Interviewer: The site features a phenylalanine on a loop of the target, a bacterial peptidyl-prolyl cis-trans isomerase. The target reads: MDNPMVLLETPEGEILIELFPDKAPKTVENFLQYVDSEFYDGTLFHRVIKGFMIQTGGVTFSMEEKETRDPIENEAGNGLKNTEGTVAMGRLPDPHSATSQFFINVADNPDLDHTGEEDENFGYCVFGEVIDGMDVAVKISKSKTKSYQGFDDVPVDPVSVITARRFE
The starting design, a 72-residue minibinder, reads: SLSEEEKEELREEFRFVKKIMYKQFQEMLEILWALREEGASPEAVRAQEQAIENYLEAYEEVRRYYLRRLRQ
How do they meet?

Designer: Two binder helices flank that ring, the target's Phe61, and extend across neighbouring loops and strands. Every structure and binding outcome here is computed, not measured. Each round alters the parent, the best design so far.

Interviewer: What does Tyr22Glu + Leu29His do?

Designer: It is predicted to bind much more weakly, with no reliable pose. The parent's Tyr22 covers target Glu9, Pro11 and Ile162, while Leu29 rests on target Phe61 and Pro158. Polar replacements probably suit these largely nonpolar patches poorly, though either could be responsible.

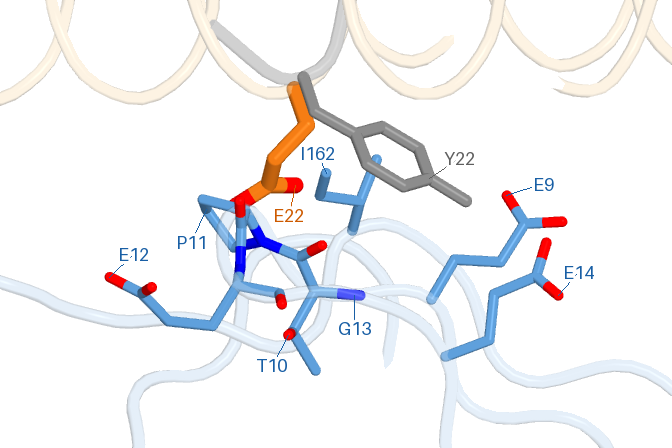
Tyr22Glu, laid onto the parent's pose near target Glu9, Pro11 and Ile162, with the old side chain gray, the new one orange and the target blue. Only one of the repeated predictions is pictured each time, with dashes for its possible hydrogen bonds; the description keeps to bonds found in a majority of the models.

Interviewer: And Arg36Met, on the first helix?

Designer: This is predicted to bind more tightly and becomes the parent. Arginine hydrogen-bonds to target Gln149 and the backbone of target Ser62. Methionine gives up those bonds but lies against both Ser62 and target Tyr148, and the binder's Leu32 and Glu37 gain packing. Nonpolar contact seems worth more here.

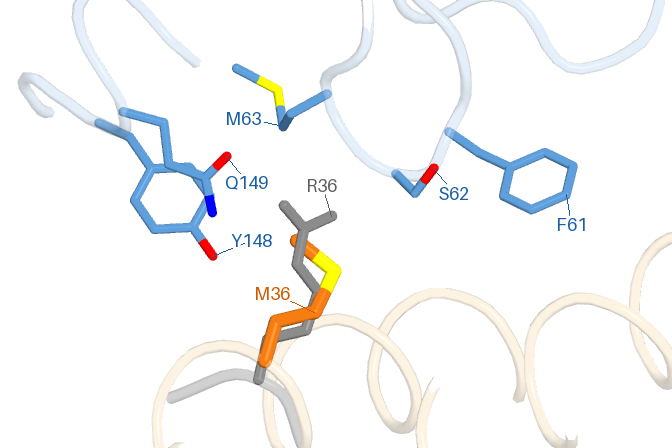
Arg36Met beside target Ser62, Tyr148 and Gln149.

Interviewer: What about Met36Asn?

Designer: It is predicted to bind more weakly, so methionine stays. Asparagine only grazes target Tyr148, and the binder's Leu32 loses target Ser62. The shorter, polar side chain apparently cannot fill the space.

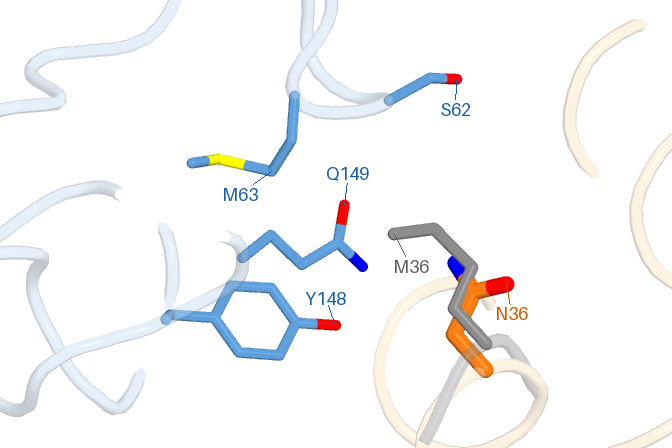
Met36Asn near target Ser62 and Tyr148.

Interviewer: How does Phe25Met + Glu53Pro fare?

Designer: The pair is predicted to bind far more weakly. Phenylalanine spans target Pro11, Ser160 and Ile162, whereas methionine keeps only Ile162. Proline loses the glutamate's contact with target Phe61 and may also distort the second helix.

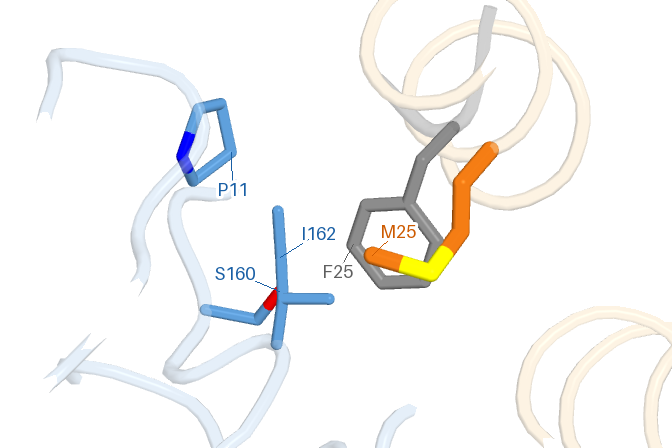
Phe25Met with target Pro11, Ser160 and Ile162.

Interviewer: And Glu60Arg + Arg63Trp?

Designer: That design is predicted to bind more weakly. The parent has salt bridges from Glu60 to target Arg165 and from Arg63 to target Glu9, and both go. The new arginine pairs with target Glu38 and Asp41 but sits near Arg165's positive charge, while tryptophan simply leans on Arg165. The new pairings evidently do not compensate.

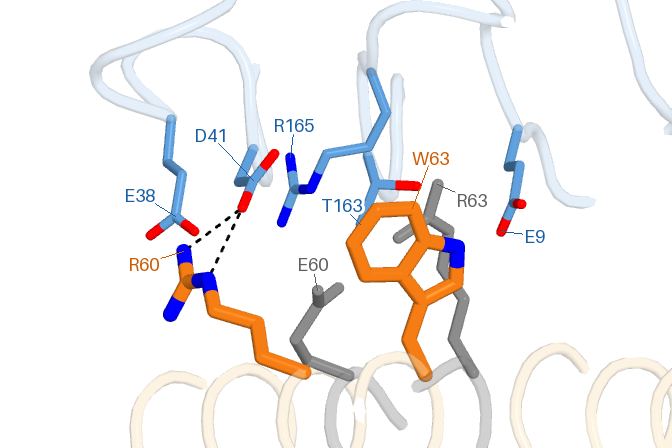
Glu60Arg + Arg63Trp among target Glu9, Glu38, Asp41 and Arg165.

Interviewer: What comes of Leu56Ile + Arg63Glu?

Designer: It is predicted to bind much more weakly, and its placement is uncertain. The parent's Leu56 touches target Ile162. Isoleucine is a modest change of shape, so the likelier cause is putting a negative charge opposite target Glu9.

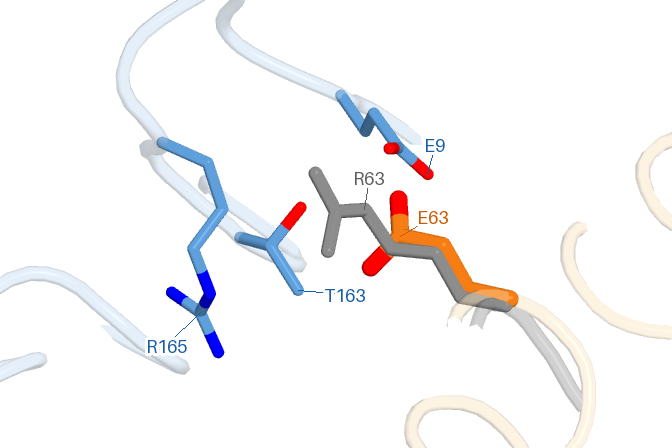
Arg63Glu, laid onto the parent's pose near target Glu9 and Arg165.

Interviewer: Take Phe25Tyr + Glu30Gln.

Designer: Together they are predicted to bind more tightly, and both carry forward. Tyrosine keeps the ring's packing and adds a hydrogen bond to target Ser160. Glutamine has little contact with target Pro158, which the glutamate touches, but removes a negative charge beside target Asp157. Either could supply the gain.

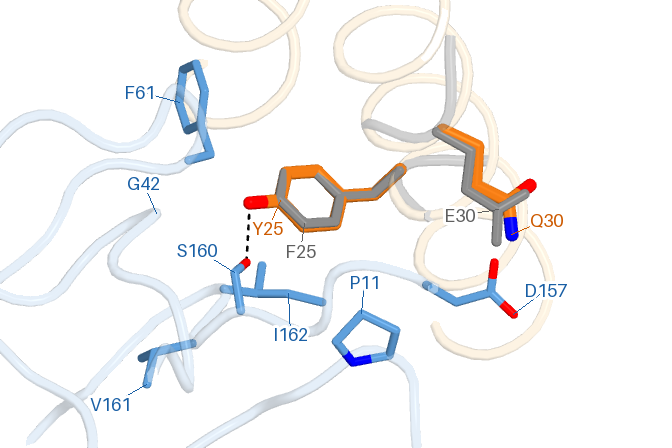
Phe25Tyr + Glu30Gln with target Pro11, Asp157, Ser160 and Ile162.

Interviewer: What happens with Glu37Val + Arg63Leu?

Designer: The variant is predicted to bind far more weakly. Glu37 pairs with target Lys146 and rests on target Tyr148, and valine hardly reaches either. Leucine likewise gives up the salt bridge to target Glu9. The binder's Lys18 picks up Glu9, seemingly without making good the losses.

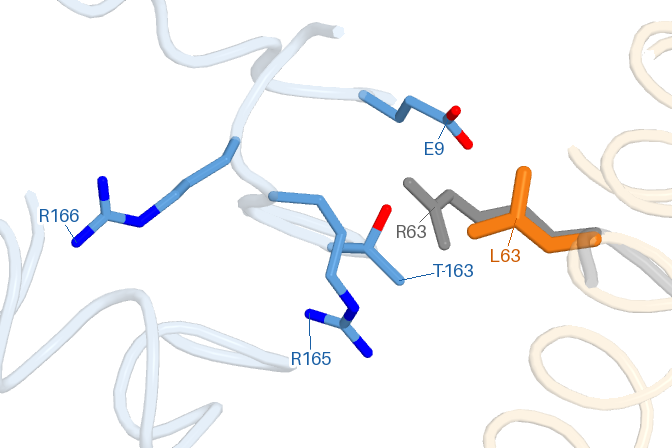
Arg63Leu near target Glu9, Thr163 and Arg165.

Interviewer: And Leu32Ser + Trp33Leu?

Designer: This is predicted to bind much more weakly. Tryptophan nestles among target Leu44, Met63, Tyr148, Val154 and Pro158 and hydrogen-bonds to the backbone of target Phe61. Leucine retains only Pro158, while serine keeps Phe61 but loses target Ser62. The emptied tryptophan pocket probably matters most, though neither replacement is tested alone.

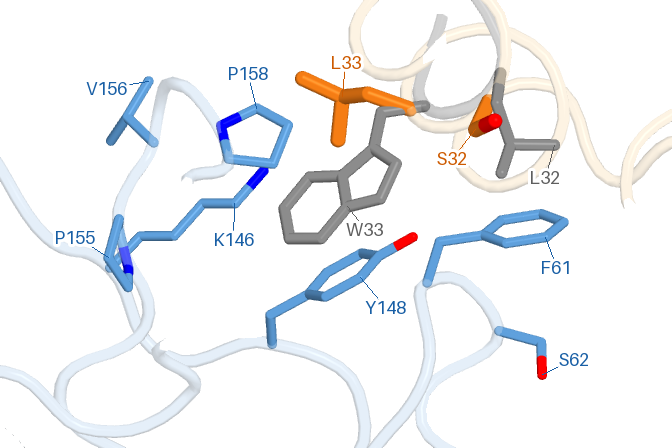
Leu32Ser + Trp33Leu with target Phe61, Ser62, Tyr148 and Pro158.

Interviewer: What does Lys18Asp do by itself?

Designer: It is predicted to bind far more weakly, with no dependable pose. Lysine forms a salt bridge with target Glu14, and target Glu9 is close by. Aspartate would turn that attraction into repulsion.

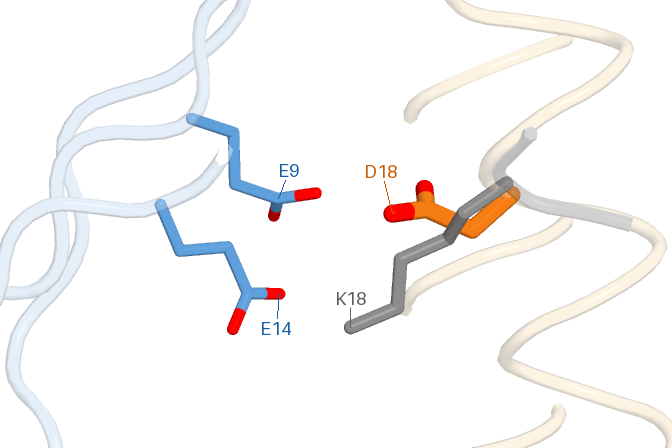
Lys18Asp, laid onto the parent's pose beside target Glu9 and Glu14.

Interviewer: How about Trp33Tyr + Arg63Glu?

Designer: These are predicted to bind much more weakly, again without a trustworthy arrangement. Tyrosine may underfill the tryptophan's pocket, but the glutamate also features in an earlier large loss, so this says little about tyrosine itself.

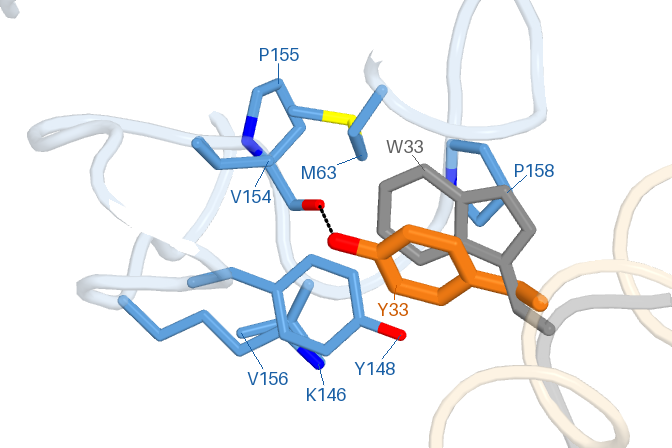
Trp33Tyr near target Met63, Tyr148, Val154 and Pro158.

Interviewer: And Arg63Tyr alone?

Designer: It is predicted to bind far more weakly. Tyrosine merely brushes target Glu9, the arginine's salt-bridge partner. The binder's Tyr22 also loses its hydrogen bond to Glu9, and its Tyr59 leaves target Ile162. The ring may unsettle its neighbours, so lost charge need not be the whole explanation.

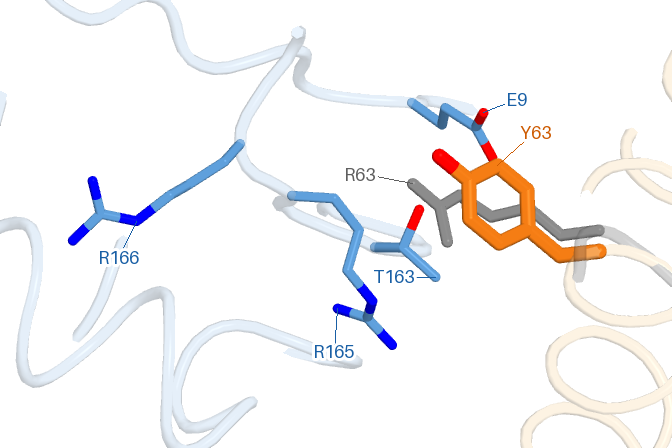
Arg63Tyr with target Glu9, Thr163 and Arg165.

Interviewer: Where does Tyr25Gln + Glu49Asp lead?

Designer: To a design predicted to bind much more weakly. Glutamine preserves the hydrogen bond to target Ser160 but not the packing on target Pro11 and Ile162. Aspartate, shorter than glutamate, loses a hydrogen bond to target Ser62 and scarcely meets target Phe61. Keeping the Ser160 bond appears insufficient.

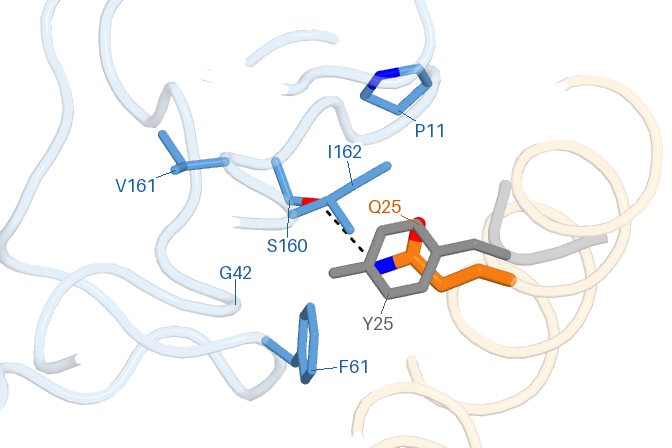
Tyr25Gln near target Pro11, Ser160 and Ile162.

Interviewer: What about Glu53Tyr + Leu56Ile?

Designer: This combination is predicted to bind more tightly and becomes the parent. Tyrosine, like the glutamate, lies against target Phe61, but an aromatic ring plausibly makes a better partner. Isoleucine touches target Asp41 instead of Ile162, and the binder's Arg63 gains a hydrogen bond to target Thr163. The credit cannot be divided, but isoleucine's presence here points further to Arg63Glu as the cause of the earlier loss.

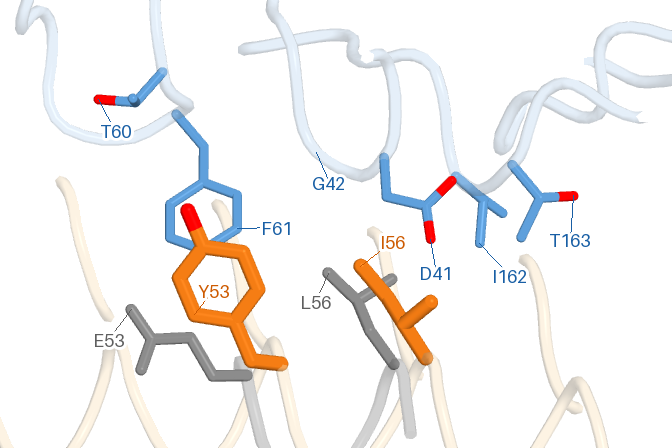
Glu53Tyr + Leu56Ile with target Asp41, Phe61 and Ile162.

Interviewer: And Tyr22Trp + Glu49Phe?

Designer: They are predicted to bind far more weakly, and no convincing pose emerges. The parent's Tyr22 hydrogen-bonds to target Glu9 and fits against target Pro11, Gly13 and Ile162, while Glu49 bonds to target Ser62. Larger side chains could crowd either spot, but that is conjecture.

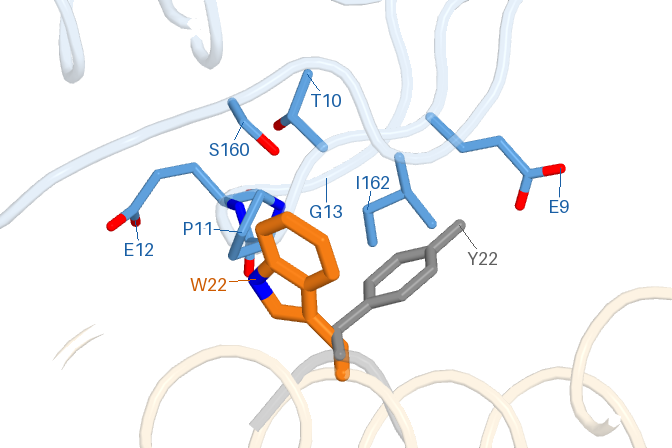
Tyr22Trp, laid onto the parent's pose by target Glu9, Pro11, Gly13 and Ile162.

Interviewer: How does Lys18Leu + Glu49Lys compare?

Designer: It is predicted to bind more weakly. Leucine forfeits the salt bridge to target Glu14. The new lysine keeps the packing on target Phe61 and Ser62 and turns a like-charge pairing with target Glu64 into a salt bridge, but loses the hydrogen bond to Ser62. The new bridge apparently does not repay the losses.

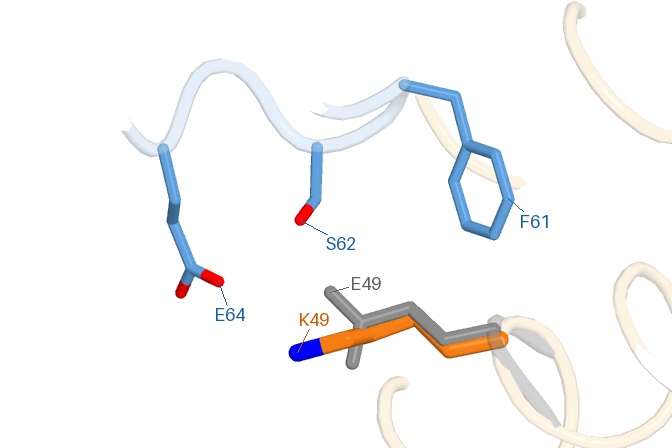
Glu49Lys with target Phe61, Ser62 and Glu64.

Interviewer: What of Leu29Ala + Glu49Asp?

Designer: This pair is predicted to bind more weakly. Alanine still meets target Phe61 and Pro158 but not Val159, and aspartate loses target Ser62. The binder's Tyr53 also slips off Phe61. Shorter side chains seem to loosen the fit around that ring.

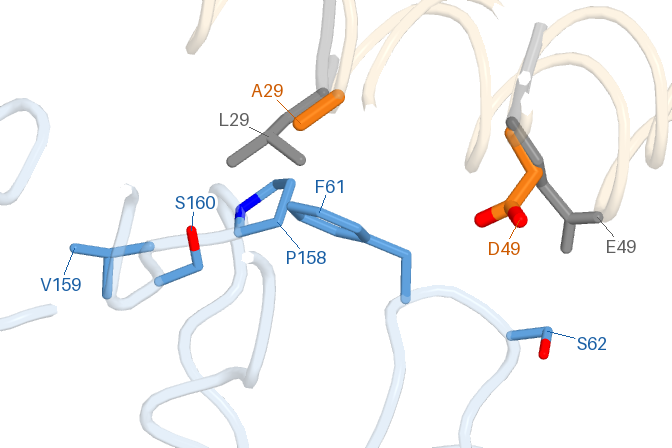
Leu29Ala + Glu49Asp near target Phe61, Ser62, Pro158 and Val159.

Interviewer: And Tyr53Leu + Glu60Thr?

Designer: It is predicted to bind about as tightly as the parent, which stays. Leucine still covers target Phe61, suggesting that aromaticity is optional. Threonine trades the salt bridge to target Arg165 for a hydrogen bond and removes a negative charge near target Asp41, effects that may cancel.

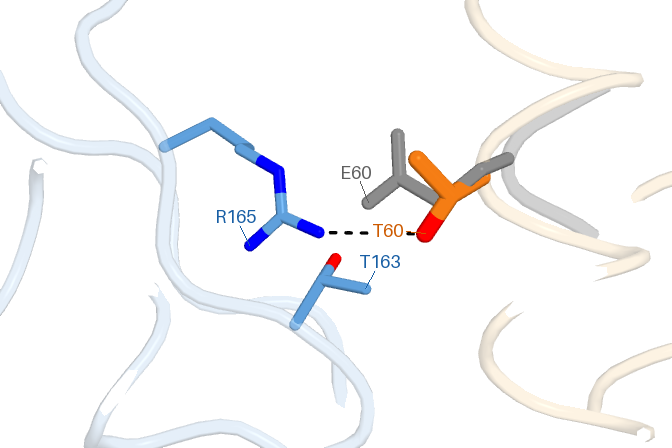
Glu60Thr beside target Thr163 and Arg165.

Interviewer: What does Glu60Leu + Arg63Ala give?

Designer: Predicted binding is essentially unchanged, and the parent is kept. Both salt bridges disappear, and alanine makes no lasting contact, but leucine settles against target Thr163 and Arg165. New packing and fewer like-charge neighbours may offset the losses. So the binder's Arg63 is dispensable in this combination, which the contacts only partly explain.

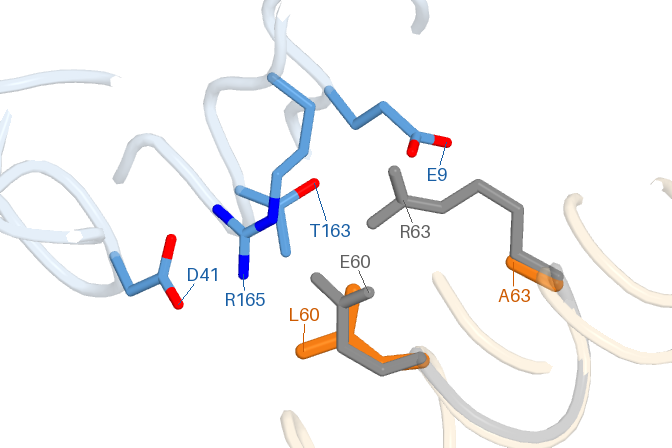
Glu60Leu + Arg63Ala near target Glu9, Asp41, Thr163 and Arg165.

Interviewer: Which design comes out best overall?

Designer: The one carrying Phe25Tyr + Glu30Gln + Arg36Met + Glu53Tyr + Leu56Ile. It is predicted to bind much more tightly than the starting design, with a confidently modelled interface. It reads: SLSEEEKEELREEFRFVKKIMYKQYQEMLQILWALMEEGASPEAVRAQEQAIYNYIEAYEEVRRYYLRRLRQ

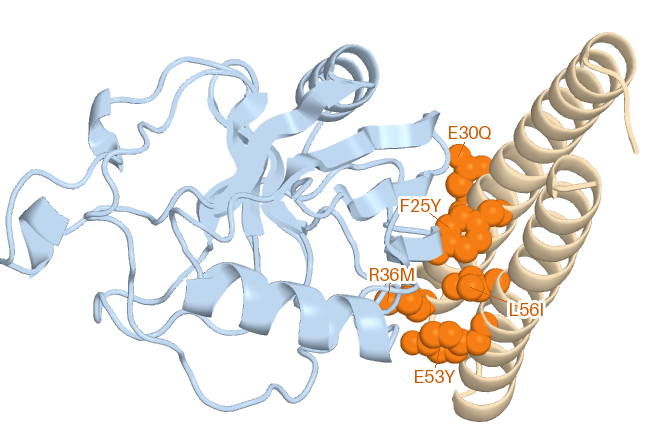
The final complex, with the target pale blue, the binder pale orange and side chains that differ from the start as orange spheres.

Interviewer: What does this target want from a binder?

Designer: The predictions favor a well-filled, largely nonpolar surround for target Phe61, supplied by the binder's Leu29, Leu32, Ile52 and a tyrosine or leucine at 53. They favor Trp33 in the adjoining pocket, methionine at 36, and tyrosines at 22 and 25 over target Pro11 and Ile162, where each ring both packs and hydrogen-bonds.

At the edges, they favor the binder's Lys18 opposite target Glu14, Glu37 by target Lys146, Glu49 reaching target Ser62, and a neutral residue at 30 near target Asp157. Binder positions 60 and 63 work either as glutamate and arginine or as leucine and alanine.

They disfavor acids at binder positions 18 and 63, large uncharged side chains at 63, proline within the second helix, and shrinking the residues that pack. Many of these preferences come from paired replacements, so they are less certain than those for positions 18 and 36.